Shaping a nanobody against holo-[acyl-carrier-protein] synthase

The starting design is a 117-residue nanobody that sits against a mostly helical face of bacterial holo-[acyl-carrier-protein] synthase. Nothing here was measured: every structure and outcome is a computed prediction.

Target: MIYGVGIDLVKIERMKDVVDRWGRKFLERVFTKNEISYCYEKKNPYFSLAVRFAAKEALIKAIGSEVSVSLTDIEVINAANGRPVIKTAGRLEKFFEEKKIKQTALSLSHEKEYGIACIVLEK

Starting binder: QLQLVESGGGLVQAGGSLRLSCTASGSTRAMGWFRQGPGKEREFVAYIFSSGGGTYYADSVKGRFTISRDNAKNTLYLQMNSLKSEDTAVYYCAALPKTGVELMEVWGKGTRVTVSS

Here is the predicted structure of the unmutated complex.
């Protein structure tokens, strides 16, 4: 049974502008240390940052956005096969247990201007 | 659309104080103050996250300026004490909306602060 679906679109140039203007403290409030390290190993970190931000926003949309969560409680990691997956922590992890959300499906894509994320939550 | 309205700017003597306000028409993820002095690029002053967040200050204002937020009123404040002539600038309120498709920065029109000797 599908619990929820979320999609989000992020303009990559806006991610760059926000990071440049709001600085490292913004990054640390939004992304985990692992996510920051992973993204900044890439030639253009802003593509990877944008899709990860989109993933977090998409997840919030899928759960109905009524739950207060820290964005660092949502971590995008790469599974052994290279596919992106969501790891939850804190209040969000409790919420998933309470709602009996058993699986998440995450797809990420980006093009020159945009990063996009889609998430499906399954009970 | 998120809208930001600043107030509180004016003329003040060096060593004096001013309090800037910025009211947002909706929920935000973060709000902050940036400023642009004569002939300069816009620079960071201070910002605050809406939930679970700390406050962050530029080194040039740390200890003199205090940023705070009234979540019930969607209003951001900047208490500016011990003002110096180099604090003369147009002060802009900026916000990152809480909801939306992207990281769209929203800016106010600015409020002028002039610090006289």
């Amino acid at each position: 049974m599908i619990y929820g679906v979320g999609i989000d679109l992020v303009k990559i140039e806006r991610m760059k502008d926000v990071v440049d203007r709001w600085g490292r403290k913004f990054l640390e409030r939004v992304f985990t240390k692992n996510e920051i390290s992973y993204c900044y190993e890439k030639k253009n970190p802003y593509f990877s940052l944008a899709v990860r931000f989109a993933a977090k926003e998409a997840l919030i949309k899928a759960i109905g956005s009524e739950v207060s969560v820290s964005l660092t409680d949502i971590e995008v990691i790469n599974a052994a096969n290279g596919r992106p997956v969501i790891k939850t922590a804190g209040r969000l992890e409790k919420f998933f247990e309470e709602k009996k959300i058993k699986q998440t499906a995450l797809s990420l894509s980006h093009e020159k201007e945009y990063g996009i994320a889609c998430i499906v939550l399954e009970k | 659309q998120l809208q930001l309205v600043e107030s509180g700017g004016g003329l003040v003597q060096a060593g004096g104080s001013l309090r800037l306000s910025c009211t947002a028409s909706g929920s935000t993820r973060a709000m902050g103050w940036f400023r642009q002095g004569p002939g300069k690029e816009r620079e960071f002053v201070a910002y605050i996250f809406s939930s679970g967040g700390g406050t962050y200050y530029a080194d040039s204002v740390k200890g003199r300026f205090t940023i705070s937020r009234d979540n019930a009123k969607n209003t951001l404040y900047l208490q500016m004490n011990s003002l110096k002539s180099e604090d003369t600038a147009v002060y802009y309120c900026a916000a990152l909306p809480k909801t939306g498709v992207e990281l769209m920065e929203v800016w106010g029109k600015g409020t002028r602060v002039t610090v006289s000797s």

Numbering runs sequentially along each chain, not by an antibody scheme. The binder's Ala30, Phe34, Tyr47, Ala94 and Leu96 gather around target Trp22. Binder Phe49 rests on target Phe26 and Arg29, and binder Leu103 on target Met15 and Phe53. Salt bridges join the binder's Arg29, Glu102 and Glu105 to target Glu57, Arg14 and Arg21, respectively. Each variant is built from and compared with the template, the best design so far.

1. Should Gly32Ala, Val101Ile and Leu103Tyr together bind worse than the template? Yes, the prediction is worse, with no reliable placement on the target. Tyrosine may be too bulky for leucine's spot against target Met15 and Phe53, but the other swaps could also be responsible.

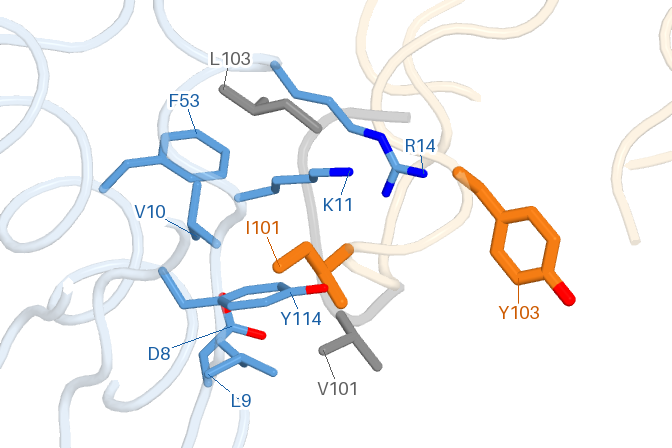
Leu103Tyr and Val101Ile overlaid on the template's pose near target Val10, Arg14 and Phe53, with old side chains gray, new ones orange and target residues blue. The close-ups each come from a single predicted structure, whose polar contacts are dashed; the text follows the consensus of the predictions, so the two can differ.

2. What does Gly100Pro do to complex formation? It is predicted to leave it about the same. Glycine has no consistent partner, and proline only grazes target Phe53 and Glu57, apparently adding little. The template stays.

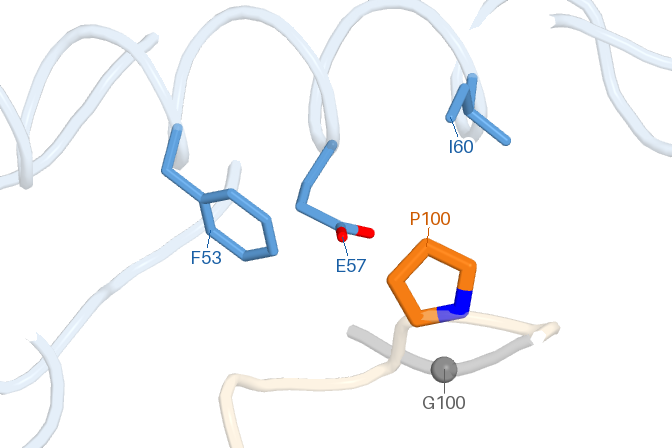
Gly100Pro near target Phe53, Glu57 and Ile60, with the old binder overlaid on the new pose.

3. How does binding shift, if at all, with Phe49Trp, Leu96Ile and Val101Thr? Predicted binding shifts upward, and this becomes the template. Binder Trp49 still lies on target Phe26 and Arg29, perhaps covering them better with its larger ring. Binder Ile96 keeps target Trp22 and Phe26 but loses Val18, while the threonine gives up valine's faint contact with the target's Asp8 to Val10 strand. No single swap can take the credit.

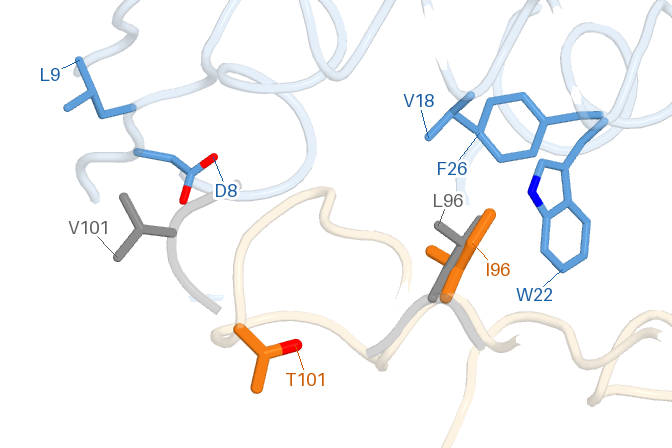
Leu96Ile and Val101Thr with target Asp8, Leu9, Val18, Trp22 and Phe26.

4. Would Tyr47Phe, Ala94Glu and Gly100Ile weaken binding? Yes, predicted binding is far worse, and the binder finds no convincing position. Phenylalanine lacks the hydroxyl that probably makes tyrosine's hydrogen bond to the target Phe26 backbone. Glutamate puts a charge where a small alanine meets target Trp22. Either could hurt, as could added bulk near target Glu57 and Lys61.

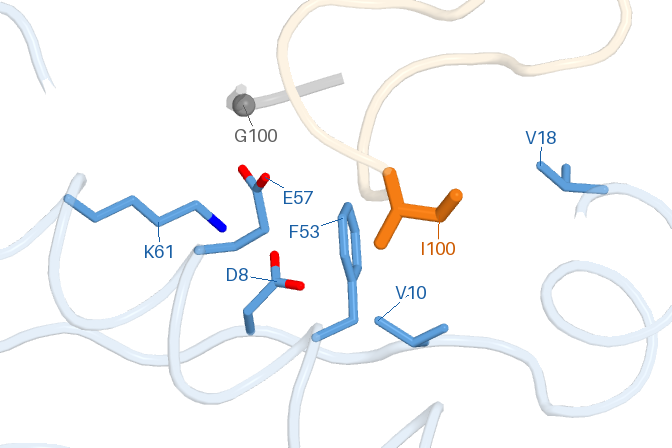
Gly100Ile overlaid on the template's pose near target Phe53, Glu57 and Lys61.

5. How does complex formation respond to Gly32Ile with Leu103Tyr? It is predicted to be strongly disfavoured, leaving the pose uncertain. In the template, the glycine just brushes target Trp22 and the leucine nestles against target Met15, Val18 and Phe53. Larger side chains may crowd either site.

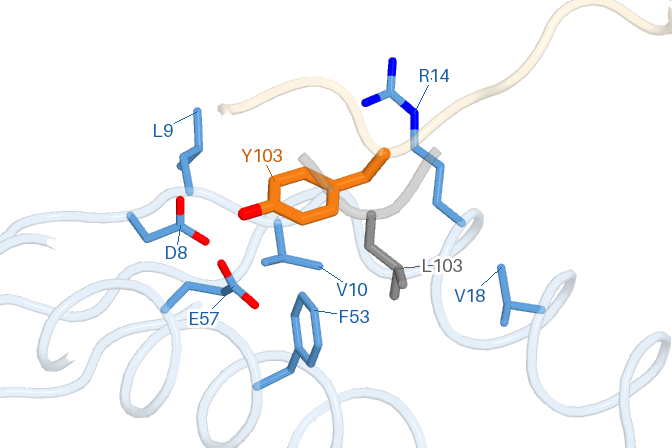
Leu103Tyr overlaid on the template's pose near target Arg14, Val18 and Phe53.

6. Which way, if any, do Arg29Tyr, Ala94Leu and Leu103Tyr move binding? Sharply downward in the prediction, with no dependable pose. The variant removes the charge paired with target Glu57, enlarges the residue against target Trp22 and again puts tyrosine at binder position 103. That tyrosine is a recurring suspect, though these variants do not isolate it.

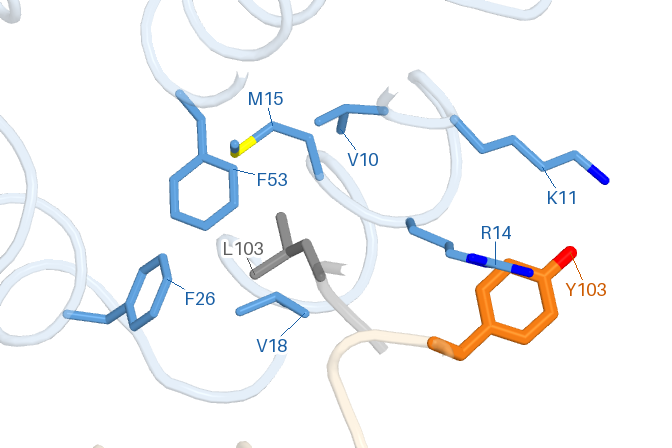
Leu103Tyr overlaid on the template's pose near target Met15, Val18, Phe26 and Phe53.

7. Should Trp49Asn bind worse than the template? Yes, it is expected to bind far worse, and its placement becomes unclear. A short, polar asparagine probably cannot replace the broad ring lying on target Phe26 and Arg29. Because the swap comes alone, it points directly to binder position 49.

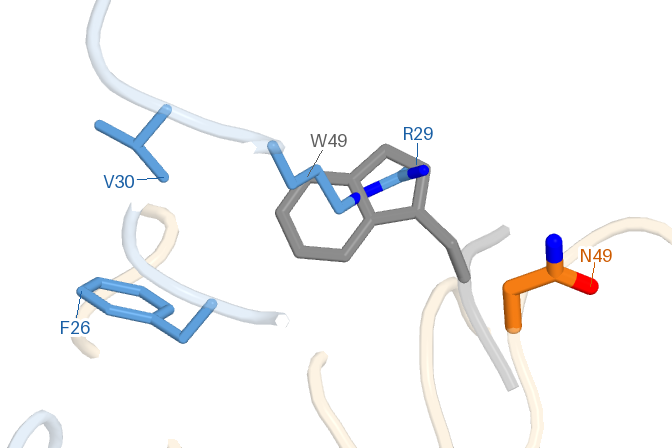
Trp49Asn with target Phe26, Arg29 and Val30.

8. What do Gly52Asp and Glu102Gly mean for complex formation? It is predicted to be favoured, and both swaps enter the template. Aspartate turns a glancing contact with target Arg29 into a salt bridge. The outgoing glutamate only skims target Leu9 and Arg14 by this stage, and its glycine replacement lightly touches Val10 and Phe53 too. Binder Leu103 and Met104 also settle against target Arg14. The gain may come from the charge pair, the extra room or both.

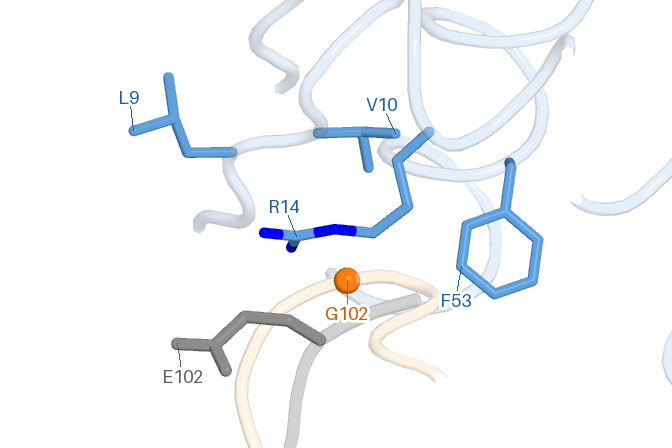
Glu102Gly with target Leu9, Val10, Arg14 and Phe53.

9. Does binding shift with Thr101Gln? Predicted binding stays about level, so threonine remains. Both side chains only brush target Arg14, suggesting that neither contributes much.

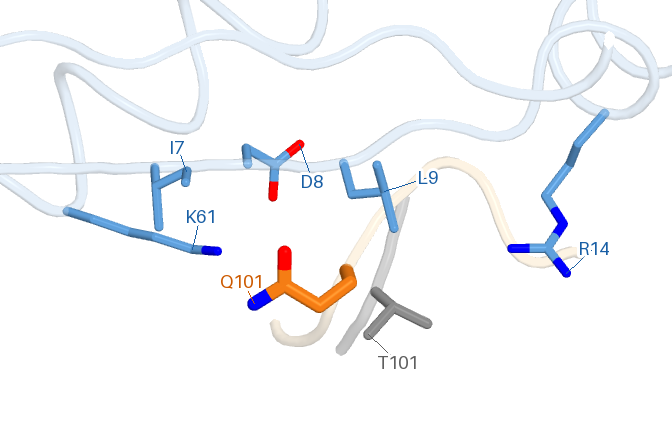
Thr101Gln with target Asp8, Leu9, Arg14 and Lys61.

10. Is a variant with Tyr47Leu, Gly54Asp and Glu105Trp likely to bind worse? Yes, modelled binding is far worse, and the binder sits differently. It loses the tyrosine's hydrogen bonds to the backbone of target Trp22 and Phe26, along with the glutamate's bonds to target Arg21 and Trp22. The aspartate instead pairs with target Lys33 and the tryptophan lies on target Tyr40, apparently poor compensation for the original contacts.

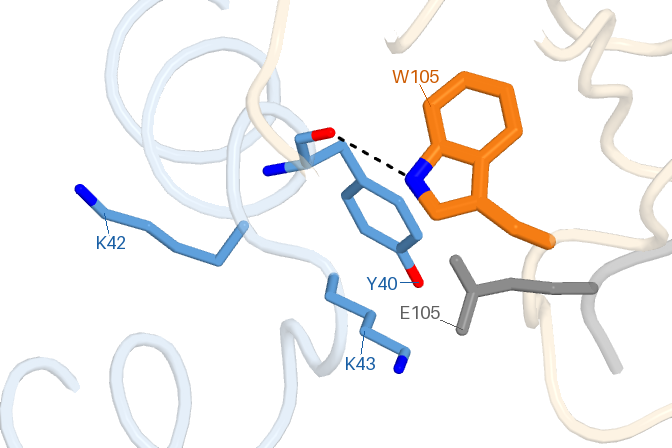
Glu105Trp near target Tyr40, Lys42 and Lys43, with the old binder overlaid on the new pose.

11. How does the binder swap Arg29Trp affect complex formation? The prediction favours it, making this the template. Arginine's salt bridge with target Glu57 goes, but tryptophan keeps target Leu71 and adds Ile60. Binder Trp49 now reaches target Leu71 as well. Covering this hydrophobic patch seems worth more than the charge pair.

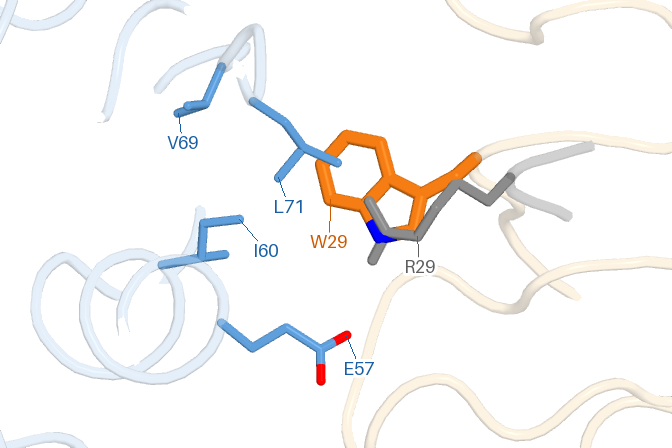
Arg29Trp with target Glu57, Ile60, Val69 and Leu71.

12. Where does Trp49Gln take binding? Predicted binding falls steeply. Glutamine still lies against target Arg29 but loses Phe26 and Leu71. As with asparagine, a polar amide appears unable to supply the hydrophobic surface this spot needs.

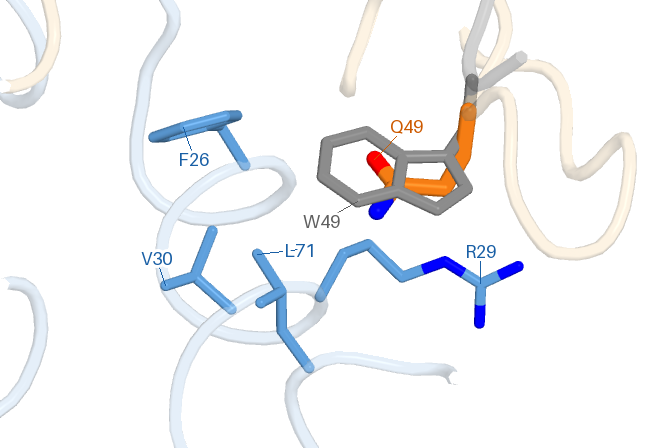
Trp49Gln with target Phe26, Arg29, Val30 and Leu71.

13. Should we expect weaker binding from Trp29Asp, Gly102Trp and Glu105Asn? Yes, it is predicted to be much weaker, with no trustworthy pose. Aspartate brings a charge to target Ile60 and Leu71, tryptophan may overfill the space near target Arg14 and Phe53, and neutral asparagine cannot form a salt bridge with target Arg21. Their separate costs are unknown.

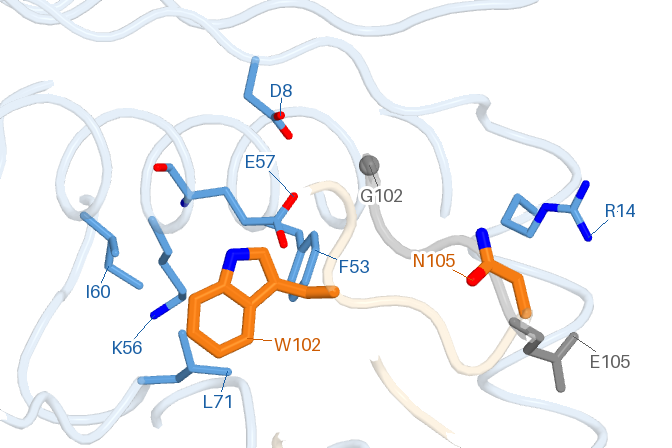
Gly102Trp and Glu105Asn overlaid on the template's pose, with target Arg14, Phe53 and Glu57.

14. What happens to complex formation with Pro97Arg, Gly100Met and Leu103Val? It is predicted to be disfavoured. Arginine finds no steady partner, methionine grazes target Asp8 and Leu9, and valine keeps leucine's partners. The cost may lie elsewhere: binder Trp29, Tyr47 and Trp49 lose their packing against target Ile60, Phe26 and Leu71, respectively, despite new contacts such as binder Trp29 with target Phe53.

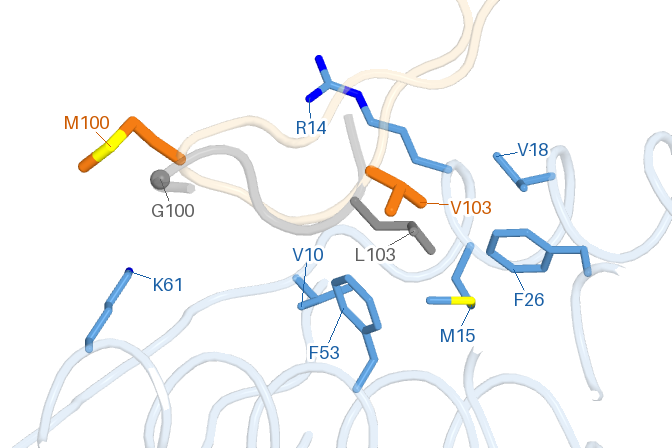
Leu103Val and Gly100Met with target Val10, Met15, Val18 and Phe53.

15. Does Lys98Leu move binding either way? It shifts downward in the prediction. Both residues barely reach target Glu57, so the local contacts do not explain why. Elsewhere, binder Gly100 gains a backbone hydrogen bond to that glutamate, while binder Tyr47 and Leu103 stop packing against target Phe26 and Val18, respectively.

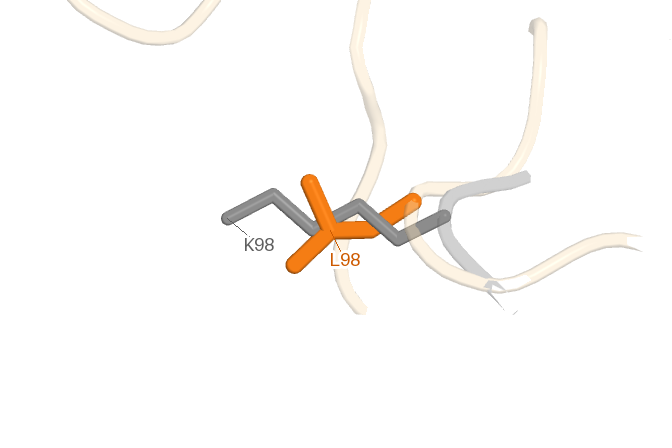
Lys98Leu, with no target residue close enough to draw.

16. Would Trp29His, Ile96Leu and Glu105Asn bind worse than the template? Yes, computed binding is far worse. Histidine trades packing on target Ile60 and Leu71 for a hydrogen bond to Glu57, while leucine regains target Val18. Asparagine keeps the hydrogen bond to target Trp22 but loses Val18 and the Arg21 salt bridge. Binder Trp49 also slips off target Phe26 and Leu71, so lost packing and charge probably outweigh the gains.

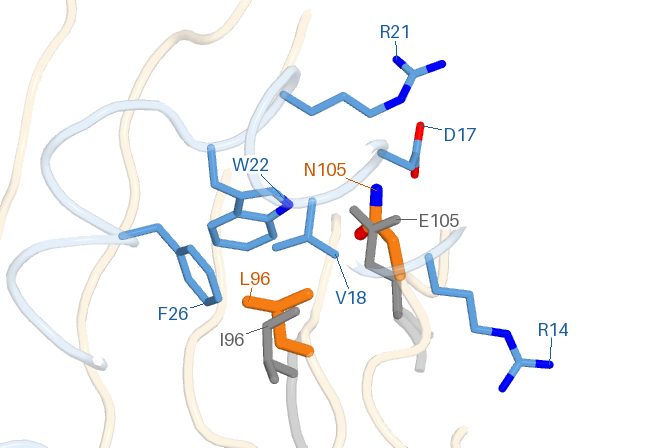
Glu105Asn and Ile96Leu with target Val18, Arg21, Trp22 and Phe26.

The best design is variant 11, which carries Arg29Trp, Phe49Trp, Gly52Asp, Leu96Ile, Val101Thr and Glu102Gly. It is predicted to bind far better than the start, with a confidently modelled interface.

Final binder: QLQLVESGGGLVQAGGSLRLSCTASGSTWAMGWFRQGPGKEREFVAYIWSSDGGTYYADSVKGRFTISRDNAKNTLYLQMNSLKSEDTAVYYCAAIPKTGTGLMEVWGKGTRVTVSS

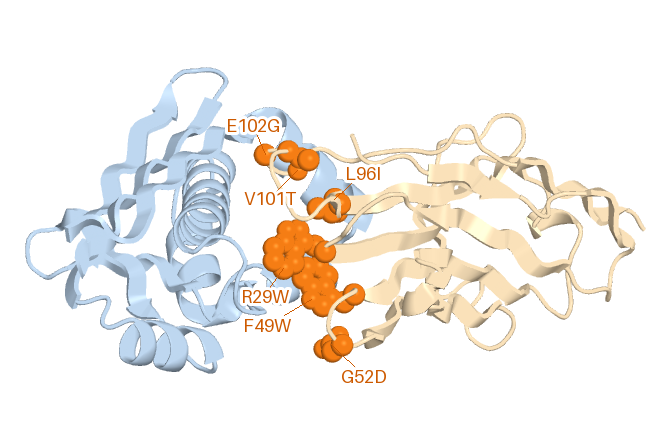
The final complex, with the target pale blue, the binder pale orange and side chains that differ from the start as orange spheres.

The predictions favour large aromatic side chains at binder positions 29 and 49, covering target Ile60, Leu71 and Phe26. Single swaps support both choices. They also favour keeping binder Ala30, Phe34, Tyr47, Ala94 and Ile96 around target Trp22, and binder Leu103 against target Met15, Val18 and Phe53. Acidic residues at binder positions 52 and 105 complement target Arg29 and Arg21, though these further preferences rest on contacts and combined swaps.

The clearest thing to avoid is a polar amide at binder position 49, and leucine at 98 is also predicted to cost binding. With less certainty, the predictions discourage bulk at binder positions 32, 94 and 102, tyrosine at 103, and giving up either the Tyr47 hydroxyl or the Glu105 charge.